Our target is a bacterial thioredoxin, a small protein that reduces disulfide bonds in other proteins. The site we are looking at is made mostly of loops, with a short stretch of helix alongside, and the starting binder is a helical miniprotein of 88 residues.

Here is the target: MSQTVAVTDSDFEEKVIKSKDPVLVDFWAPWCAPCMSVAPTLDELSNEYSGKVLIAKMNVDENANIPVNYGVRSIPYMALFKDGQIVDSIVGAVPKDQLVKMLDKTIAS

And here is the starting binder: DHHINERRRLNREAKRLSREVASLPNPDEDVIKFYEFVMGIGEDPTLGEARRALFLARTALGMSKDERAKRILRRAVRALEELKRLLQ

Co-folded model of the target and the binder:
């Protein structure tokens, strides 16, 4: 069972910025084929990093403000937030290993 | 489908506005991406094309520092929002 959390323009502050855990935010849309190819990887990571990193998903079709505020020009865009700040990001569909390395680095820091 | 003429009208309007904003001096890369995508859409846009065009228009609007571009892009966003609504 996936533990990814949907976030919106209205709850981003509470669920991402104020989160005590690091949050990986996936900016995606249904029309984005590479976004759909990454989704199973994010589902896996949501279980593997439960209690360590929250995996959040923001649908850019339904949320217009936060993506612009963070300069999202291309999707998928995955931004890792820690203490309310982006500490790392990845543009495009990438292998699971690359995401694992990024998450592990952030947890160790 | 009794909305086909209105969808086609809105599509033509989005194309016209994309051309207008791209014709301003020194258009930024977001404007060019919006223009290029919209001009590639056929006469009968799909819901997916409308959604993607809307994302590109909103991106260009949000990044722009040119008030003339912003005025044109706001009109494009409104047209694309209506187009999307009619395709749903």
């Amino acid at each position: 069972m996936s533990q990814t959390v949907a976030v919106t323009d209205s709850d981003f502050e509470e669920k991402v910025i104020k989160s005590k855990d690091p949050v990986l935010v996936d900016f995606w849309a249904p029309w984005c084929a590479p976004c759909m190819s990454v989704a199973p990887t994010l589902d896996e990571l949501s279980n593997e990093y439960s209690g360590k990193v929250l995996i959040a998903k923001m649908n850019v079709d339904e949320n217009a403000n936060i993506p612009v505020n963070y300069g999202v020009r291309s999707i998928p865009y995955m931004a890792l937030f820690k203490d309310g700040q982006i500490v790392d990001s990845i543009v495009g569909a990438v292998p699971k290993d690359q995401l694992v390395k990024m998450l592990d680095k952030t947890i160790a820091s | 489908d009794h909305h086909i003429n209105e969808r086609r009208r809105l599509n033509r309007e989005a194309k016209r506005l994309s051309r207008e904003v791209a014709s301003l001096p020194n258009p930024d890369e977001d404007v060019i991406k919006f223009y290029e995508f919209v001009m590639g859409i056929g006469e009968d846009p799909t819901l997916g094309e409308a959604r993607r065009a809307l994302f590109l228009a909103r991106t260009a609007l949000g990044m722009s520092k040119d008030e003339r571009a912003k005025r044109i892009l706001r009109r494009a966003v409104r047209a694309l929002e209506e187009l999307k609504r009619l395709l749903q």

On the target, the loops contribute Trp31, Val60, Asp61 and the run from Gly71 to Ile75, while the helix contributes Ala64 and Val68. The binder meets this surface with its third helix, and with Glu29 and Asp30 on its second, both forming salt bridges with the target's Arg73.

Each candidate changes the best binder so far, which we call the parent. All the structures and binding effects you will see are computed rather than measured, and they may be mistaken.

## Candidate 1: positions 39 and 52

Met39→Gln and Arg52→Glu in the binder, compared with the parent, produce tighter predicted binding. Position 39, on the second helix, has no lasting contact with the target before or after. Position 52, on the third, lies against the target's Trp31 as either arginine or glutamate, both of which have methylene groups to offer an aromatic ring. The contacts don't explain the gain, and we can't credit either change alone. This candidate becomes the parent.

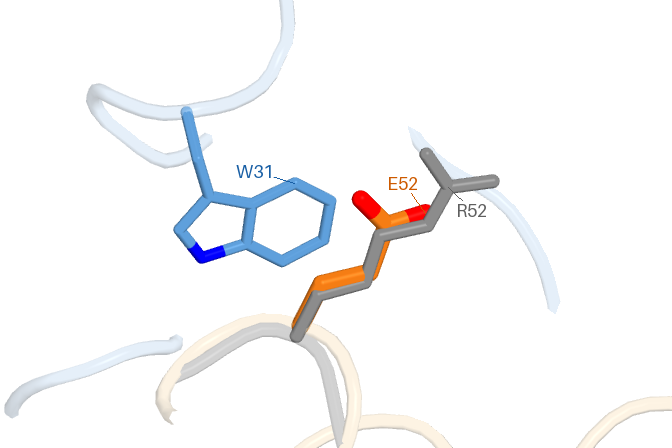
Arg52→Glu beside the target's Trp31, with the old side chain in gray, the new one in orange and target residues in blue. These views use one predicted model apiece and draw its polar contacts as dashes; the description keeps to bonds found in a majority of the models.

## Candidate 2: position 52

Now take Glu52→Asp, which probably binds far more loosely than the parent. Glutamate rests on the target's Trp31, whereas with aspartate the model can't place the binder reliably. The charge is the same, so the missing methylene may matter, either for reaching the ring or because aspartate suits a helix less well. We keep Glu52.

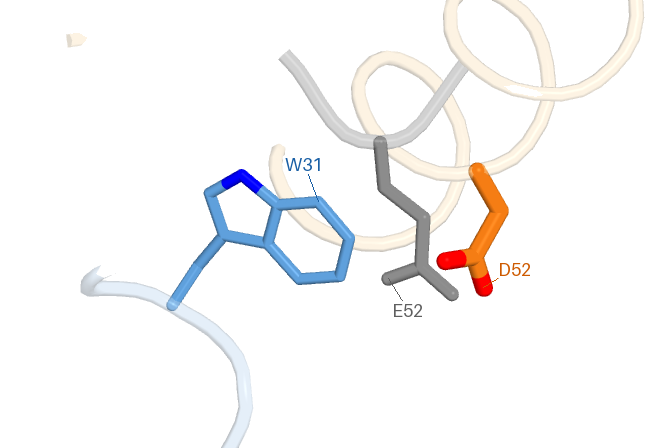
Glu52→Asp next to the target's Trp31.

## Candidate 3: position 63

Carrying Met63→Glu, the binder is greatly impaired in predicted binding relative to the parent. Methionine, on the third helix, fits against the target's Gly71 and Arg73, and glutamate only grazes them. In this setting, it seems, we give up a flexible nonpolar contact and get no salt bridge in return. The parent stays.

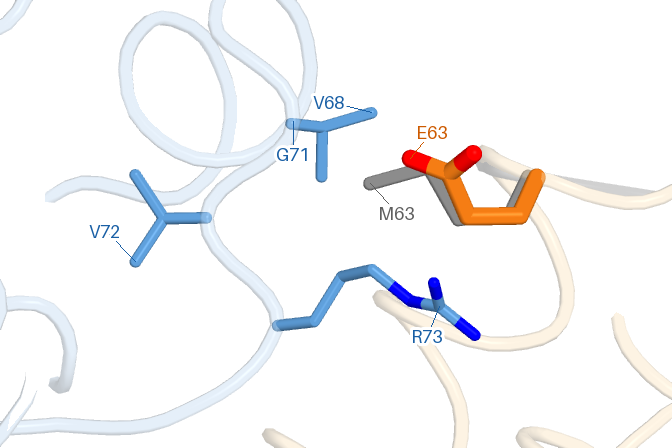
Met63→Glu with the target's Val68, Gly71, Val72 and Arg73.

## Candidate 4: positions 51, 63 and 84

Together, Arg51→Ser, Met63→Glu and Lys84→Arg improve predicted binding. On the third helix, Arg51 lies against the target's Trp31 and Asp61 and forms a salt bridge with the latter, while serine hardly reaches either. On the fourth, Lys84 only brushes Asp61, but arginine donates a hydrogen bond to its backbone. The binder's Glu63 now rests on the target's Arg73, and its Glu29 settles against that residue too.

Notice that the change at 63, so costly alone, is accommodated in this company. Perhaps removing the long Arg51 lets the binder sit differently, though we can't separate the contributions. All three changes go forward.

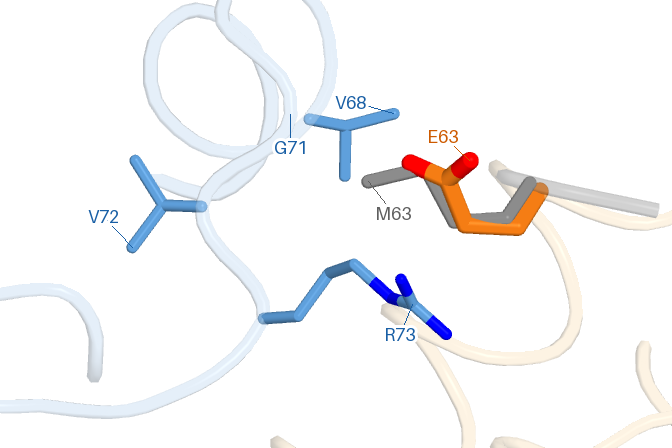
Met63→Glu shown among target residues Val68, Gly71, Val72 and Arg73.

## Candidate 5: positions 55 and 62

Given Phe55→Tyr and Gly62→Gln, the model expects greatly diminished binding. Both are on the third helix. Tyrosine keeps phenylalanine's contacts with the target's Trp31, Val60 and Arg73, and adds a hydrogen bond to the Arg73 backbone. Glutamine leans on the target's Val68, which glycine scarcely meets. But the binder's Arg58 comes away from the target's Ala64, so the added bulk may be shifting the helix. We keep neither change.

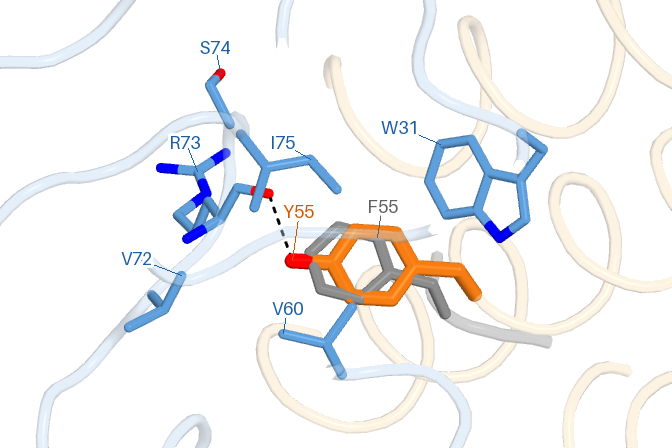
Phe55→Tyr with the target's Trp31, Val60 and Val72 through Ile75.

## Candidate 6: position 55

Phe55→Gln, set against the parent, produces far looser predicted binding. The phenyl ring spans the target's Trp31, Val60 and Arg73, and with glutamine no dependable arrangement of the complex emerges. A flexible polar amide is presumably a poor substitute for a flat, nonpolar face here. Phe55 stays.

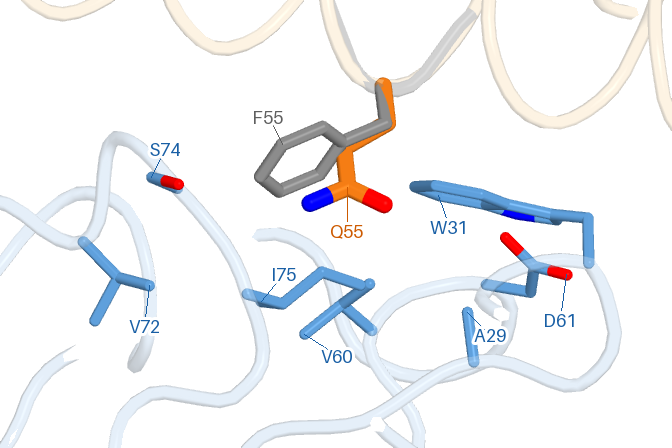
Phe55→Gln laid onto the parent's pose, with target residues including Trp31, Val60, Asp61 and Ile75.

## Candidate 7: positions 52 and 55

Next come Glu52→Arg and Phe55→Glu, probably much looser in binding than the parent. Both original residues touch the target's Trp31, and without them the binder's position is uncertain. The starting design does dock with Arg52, so suspicion falls on putting a charge where the ring sits, although this pair can't establish that. Both are dropped.

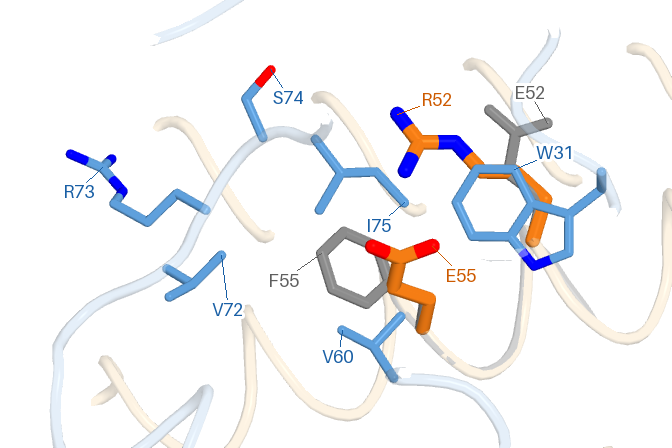
Phe55→Glu and Glu52→Arg overlaid on the parent's pose, near the target's Trp31, Val60 and Val72 through Ile75.

## Candidate 8: positions 55 and 84

With Phe55→Ser and Arg84→Gln, the binder is expected to be severely impaired relative to the parent. We remove both the ring that meets the target's Val60 and the arginine that hydrogen bonds to the backbone of its Asp61, and the model finds no convincing way to dock. Serine is likely too small and polar to replace the ring, but we can't tell what glutamine costs. The parent is retained.

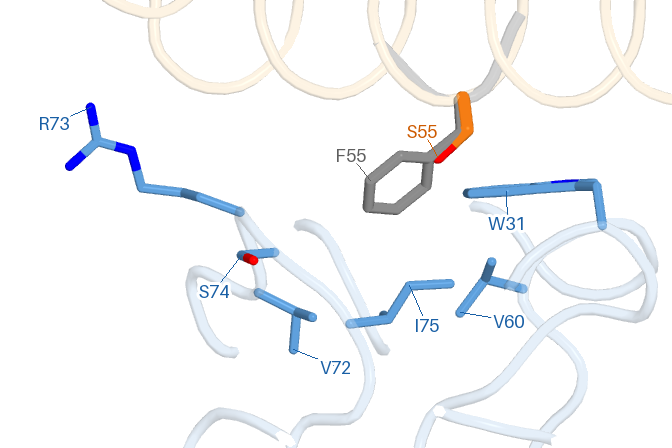
Phe55→Ser placed on the parent's pose, with the target's Trp31, Val60 and Val72 through Ile75.

## Candidate 9: position 55

Phe55→Tyr by itself sharply weakens predicted binding. Again the ring keeps its contacts, and the hydroxyl can serve the new hydrogen bond to the backbone of the target's Arg73. The binder's Glu63 gains a salt bridge with that arginine, while its Glu29 loses both its salt bridge and its packing there. My reading is that even an extra hydroxyl disturbs the fit, so a new hydrogen bond need not be a net gain. We stay with phenylalanine.

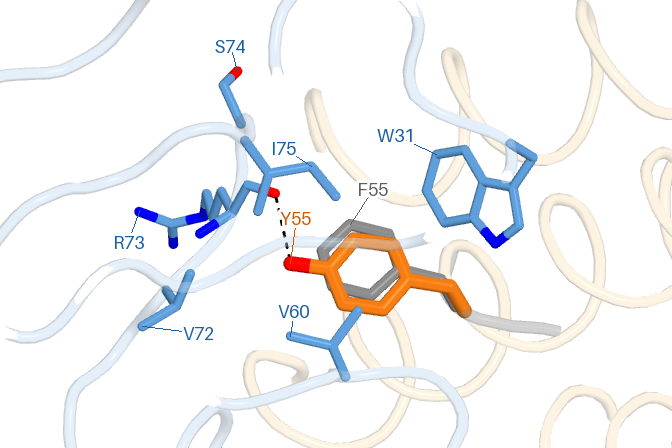
Phe55→Tyr among the target's Trp31, Val60, Val72, Arg73, Ser74 and Ile75.

## Candidate 10: positions 48, 52 and 55

Given Gly48→Ser, Glu52→Arg and Phe55→Ile, we would expect binding to be much diminished. In the parent, Gly48 on the third helix just skims the target's Trp31, and the other two press against it. The candidate has no trustworthy placement. Isoleucine is nonpolar but branched, so shape may matter as well as greasiness, though its companions cloud that conclusion. None is carried forward.

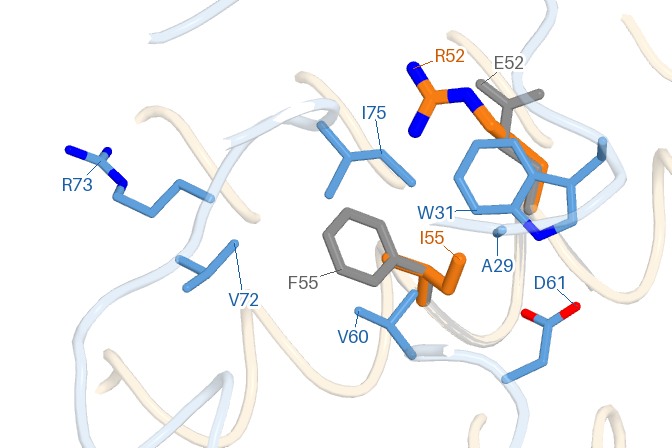
Phe55→Ile and Glu52→Arg laid onto the parent's pose, with target residues including Trp31, Val60, Arg73 and Ile75.

## Candidate 11: position 29

Glu29→Val in the binder produces predicted binding roughly equivalent to the parent's. Glutamate lies along the target's Arg73 and pairs with its charge, while valine makes only glancing contact. That salt bridge appears dispensable, perhaps because the binder's Asp30 offers another. With nothing gained, Glu29 stays.

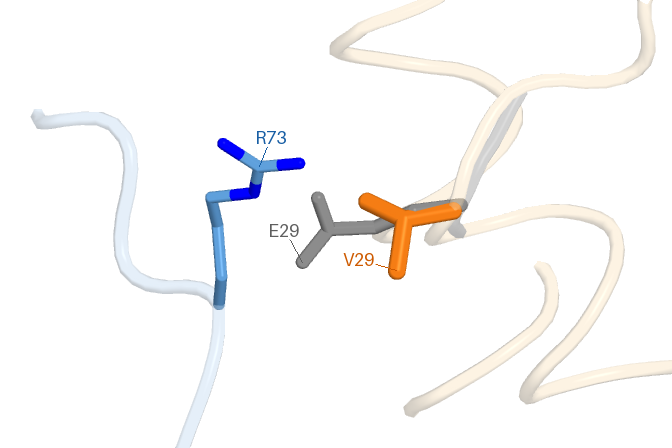
Glu29→Val beside the target's Arg73.

## Candidate 12: position 55

Consider Phe55→Glu alone, probably a far looser binder than the parent. The ring's contacts with the target's Trp31, Val60 and Arg73 give way to an unresolved complex. So this change is damaging even without Arg52, plausibly because a carboxylate is costly to bury against nonpolar groups. We discard it.

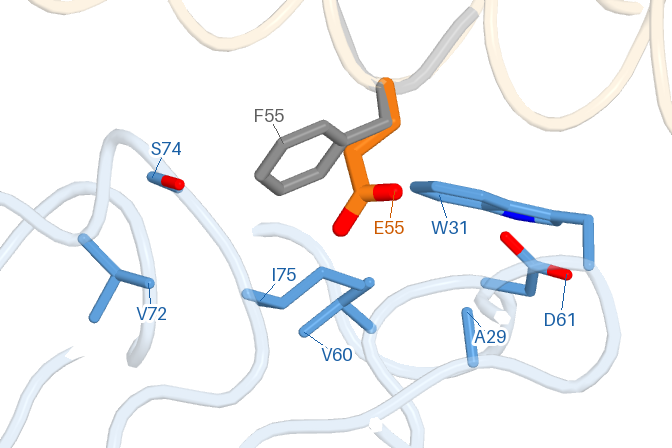
Phe55→Glu superposed on the parent's pose, with target residues including Trp31, Val60, Asp61 and Ile75.

## Candidate 13: position 52

Carrying Glu52→Asn, the binder is badly impaired in the prediction, relative to the parent. Where glutamate sits on the target's Trp31, asparagine leaves the docking in doubt. Asparagine and aspartate differ in charge, but both are short and poor at forming helices, which points toward length or helix stability. Glu52 remains.

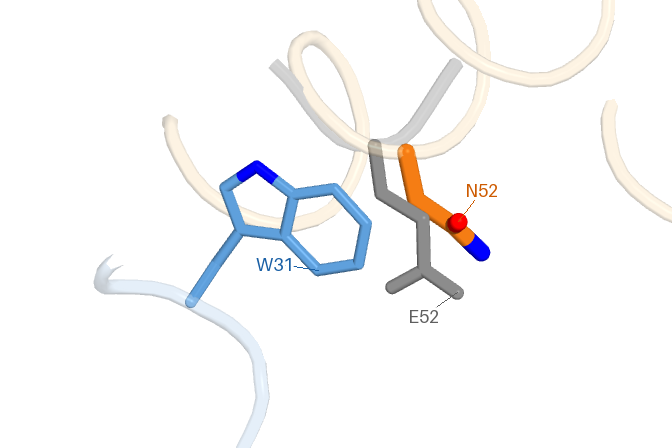
Glu52→Asn next to the target's Trp31.

## Candidate 14: positions 51 and 63

Ser51→Ala with Glu63→Asp greatly weakens modelled binding. The binder's Ala51 nestles against the target's Trp31, which serine hardly touches. Its Asp63 trades packing on the target's Arg73 for a salt bridge, and its Glu29 stops packing there as well. Close contact along that arginine may be worth more than another charge pair, but neither change is tested alone. Both are set aside.

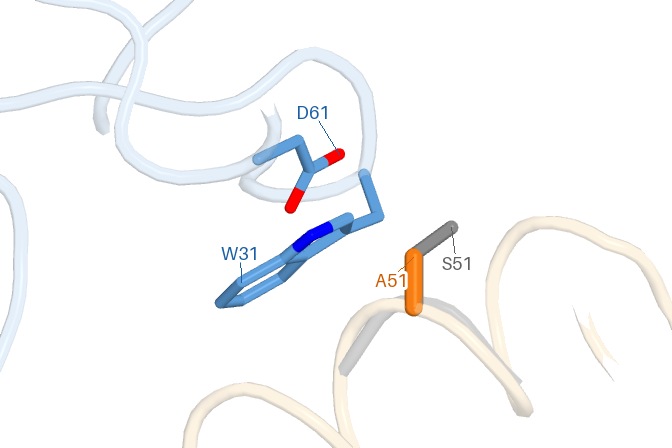
Ser51→Ala with the target's Trp31 and Asp61.

## Candidate 15: position 59

Given Thr59→Val, the model expects improved binding. This third-helix position rests on the target's Arg73 before and after. Valine has nearly threonine's shape, with a methyl in place of the hydroxyl, and that probably makes a better partner for the nonpolar stem of the arginine. This is our new parent.

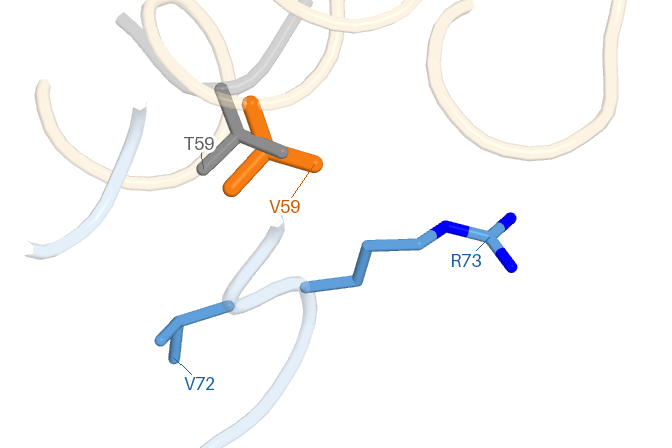
Thr59→Val beside the target's Val72 and Arg73.

## Candidate 16: positions 33, 52 and 62

Lys33→Arg, Glu52→Gln and Gly62→Arg, compared with the parent, produce looser predicted binding. On the second helix, Lys33 has no regular target contact, whereas arginine hydrogen bonds to the backbone of the target's Arg73. The binder's Gln52 still lies on Trp31. Its Arg62, unlike glycine, rests on the target's Val68 and Gly71 and hydrogen bonds to the backbone of Gly71 and Val72.

However, it also brings positive charge close to Arg73, where the binder's Glu63 gains a salt bridge and its Glu29 loses packing. Repulsion could outweigh the new bonds, though we can't pin the loss on one change. The parent stands.

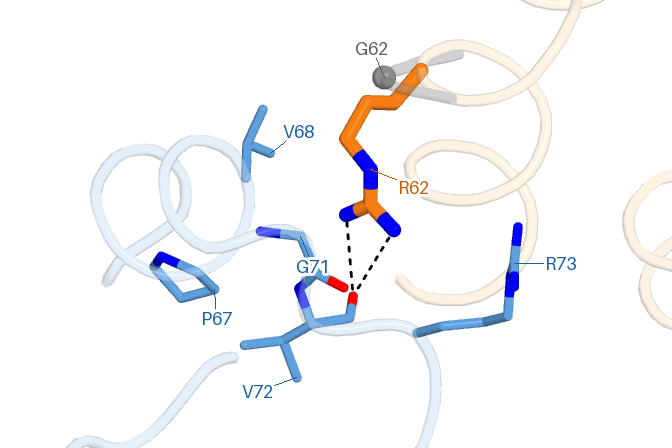
Gly62→Arg with the target's Pro67, Val68, Gly71, Val72 and Arg73.

## What the predictions favor

The best design overall is candidate 15, predicted to bind far better than the start, with a confidently modelled interface. It carries Met39→Gln, Arg51→Ser, Arg52→Glu, Thr59→Val, Met63→Glu and Lys84→Arg.

Here is its sequence: DHHINERRRLNREAKRLSREVASLPNPDEDVIKFYEFVQGIGEDPTLGEASEALFLARVALGESKDERAKRILRRAVRALEELRRLLQ

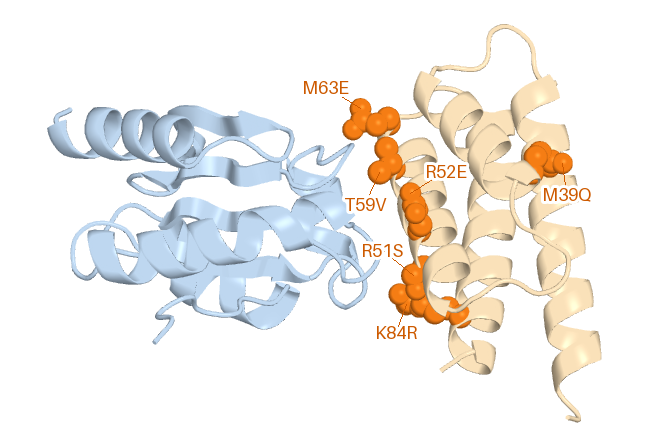
The whole final complex, with the target in pale blue, the binder in pale orange and side chains that differ from the start as orange spheres.

So what does this target want? Above all, the predictions favor phenylalanine at binder position 55, which in this design touches the target's Trp31, Val60, Arg73, Ser74 and Ile75. Next to it, they favor glutamate at 52 on Trp31, where the longer side chains can keep contact and the short aspartate and asparagine fare badly.

Around the target's Arg73, they favor a nonpolar valine at binder position 59 and acidic neighbors, with Asp30 and the replaceable Glu29 forming salt bridges. Glu63 fits there too, but it is accepted only in the company of Ser51 and Arg84. The binder's Arg84 hydrogen bonds to the backbone of the target's Asp61, and its Arg58 rests on the target's Ala64.

The predictions argue against replacing Phe55, even with tyrosine, and against shortening position 52. More tentatively, they discourage bulk at 62, especially positive charge near the target's Arg73. And they give little reason to add a hydrogen bond or salt bridge at the price of existing packing.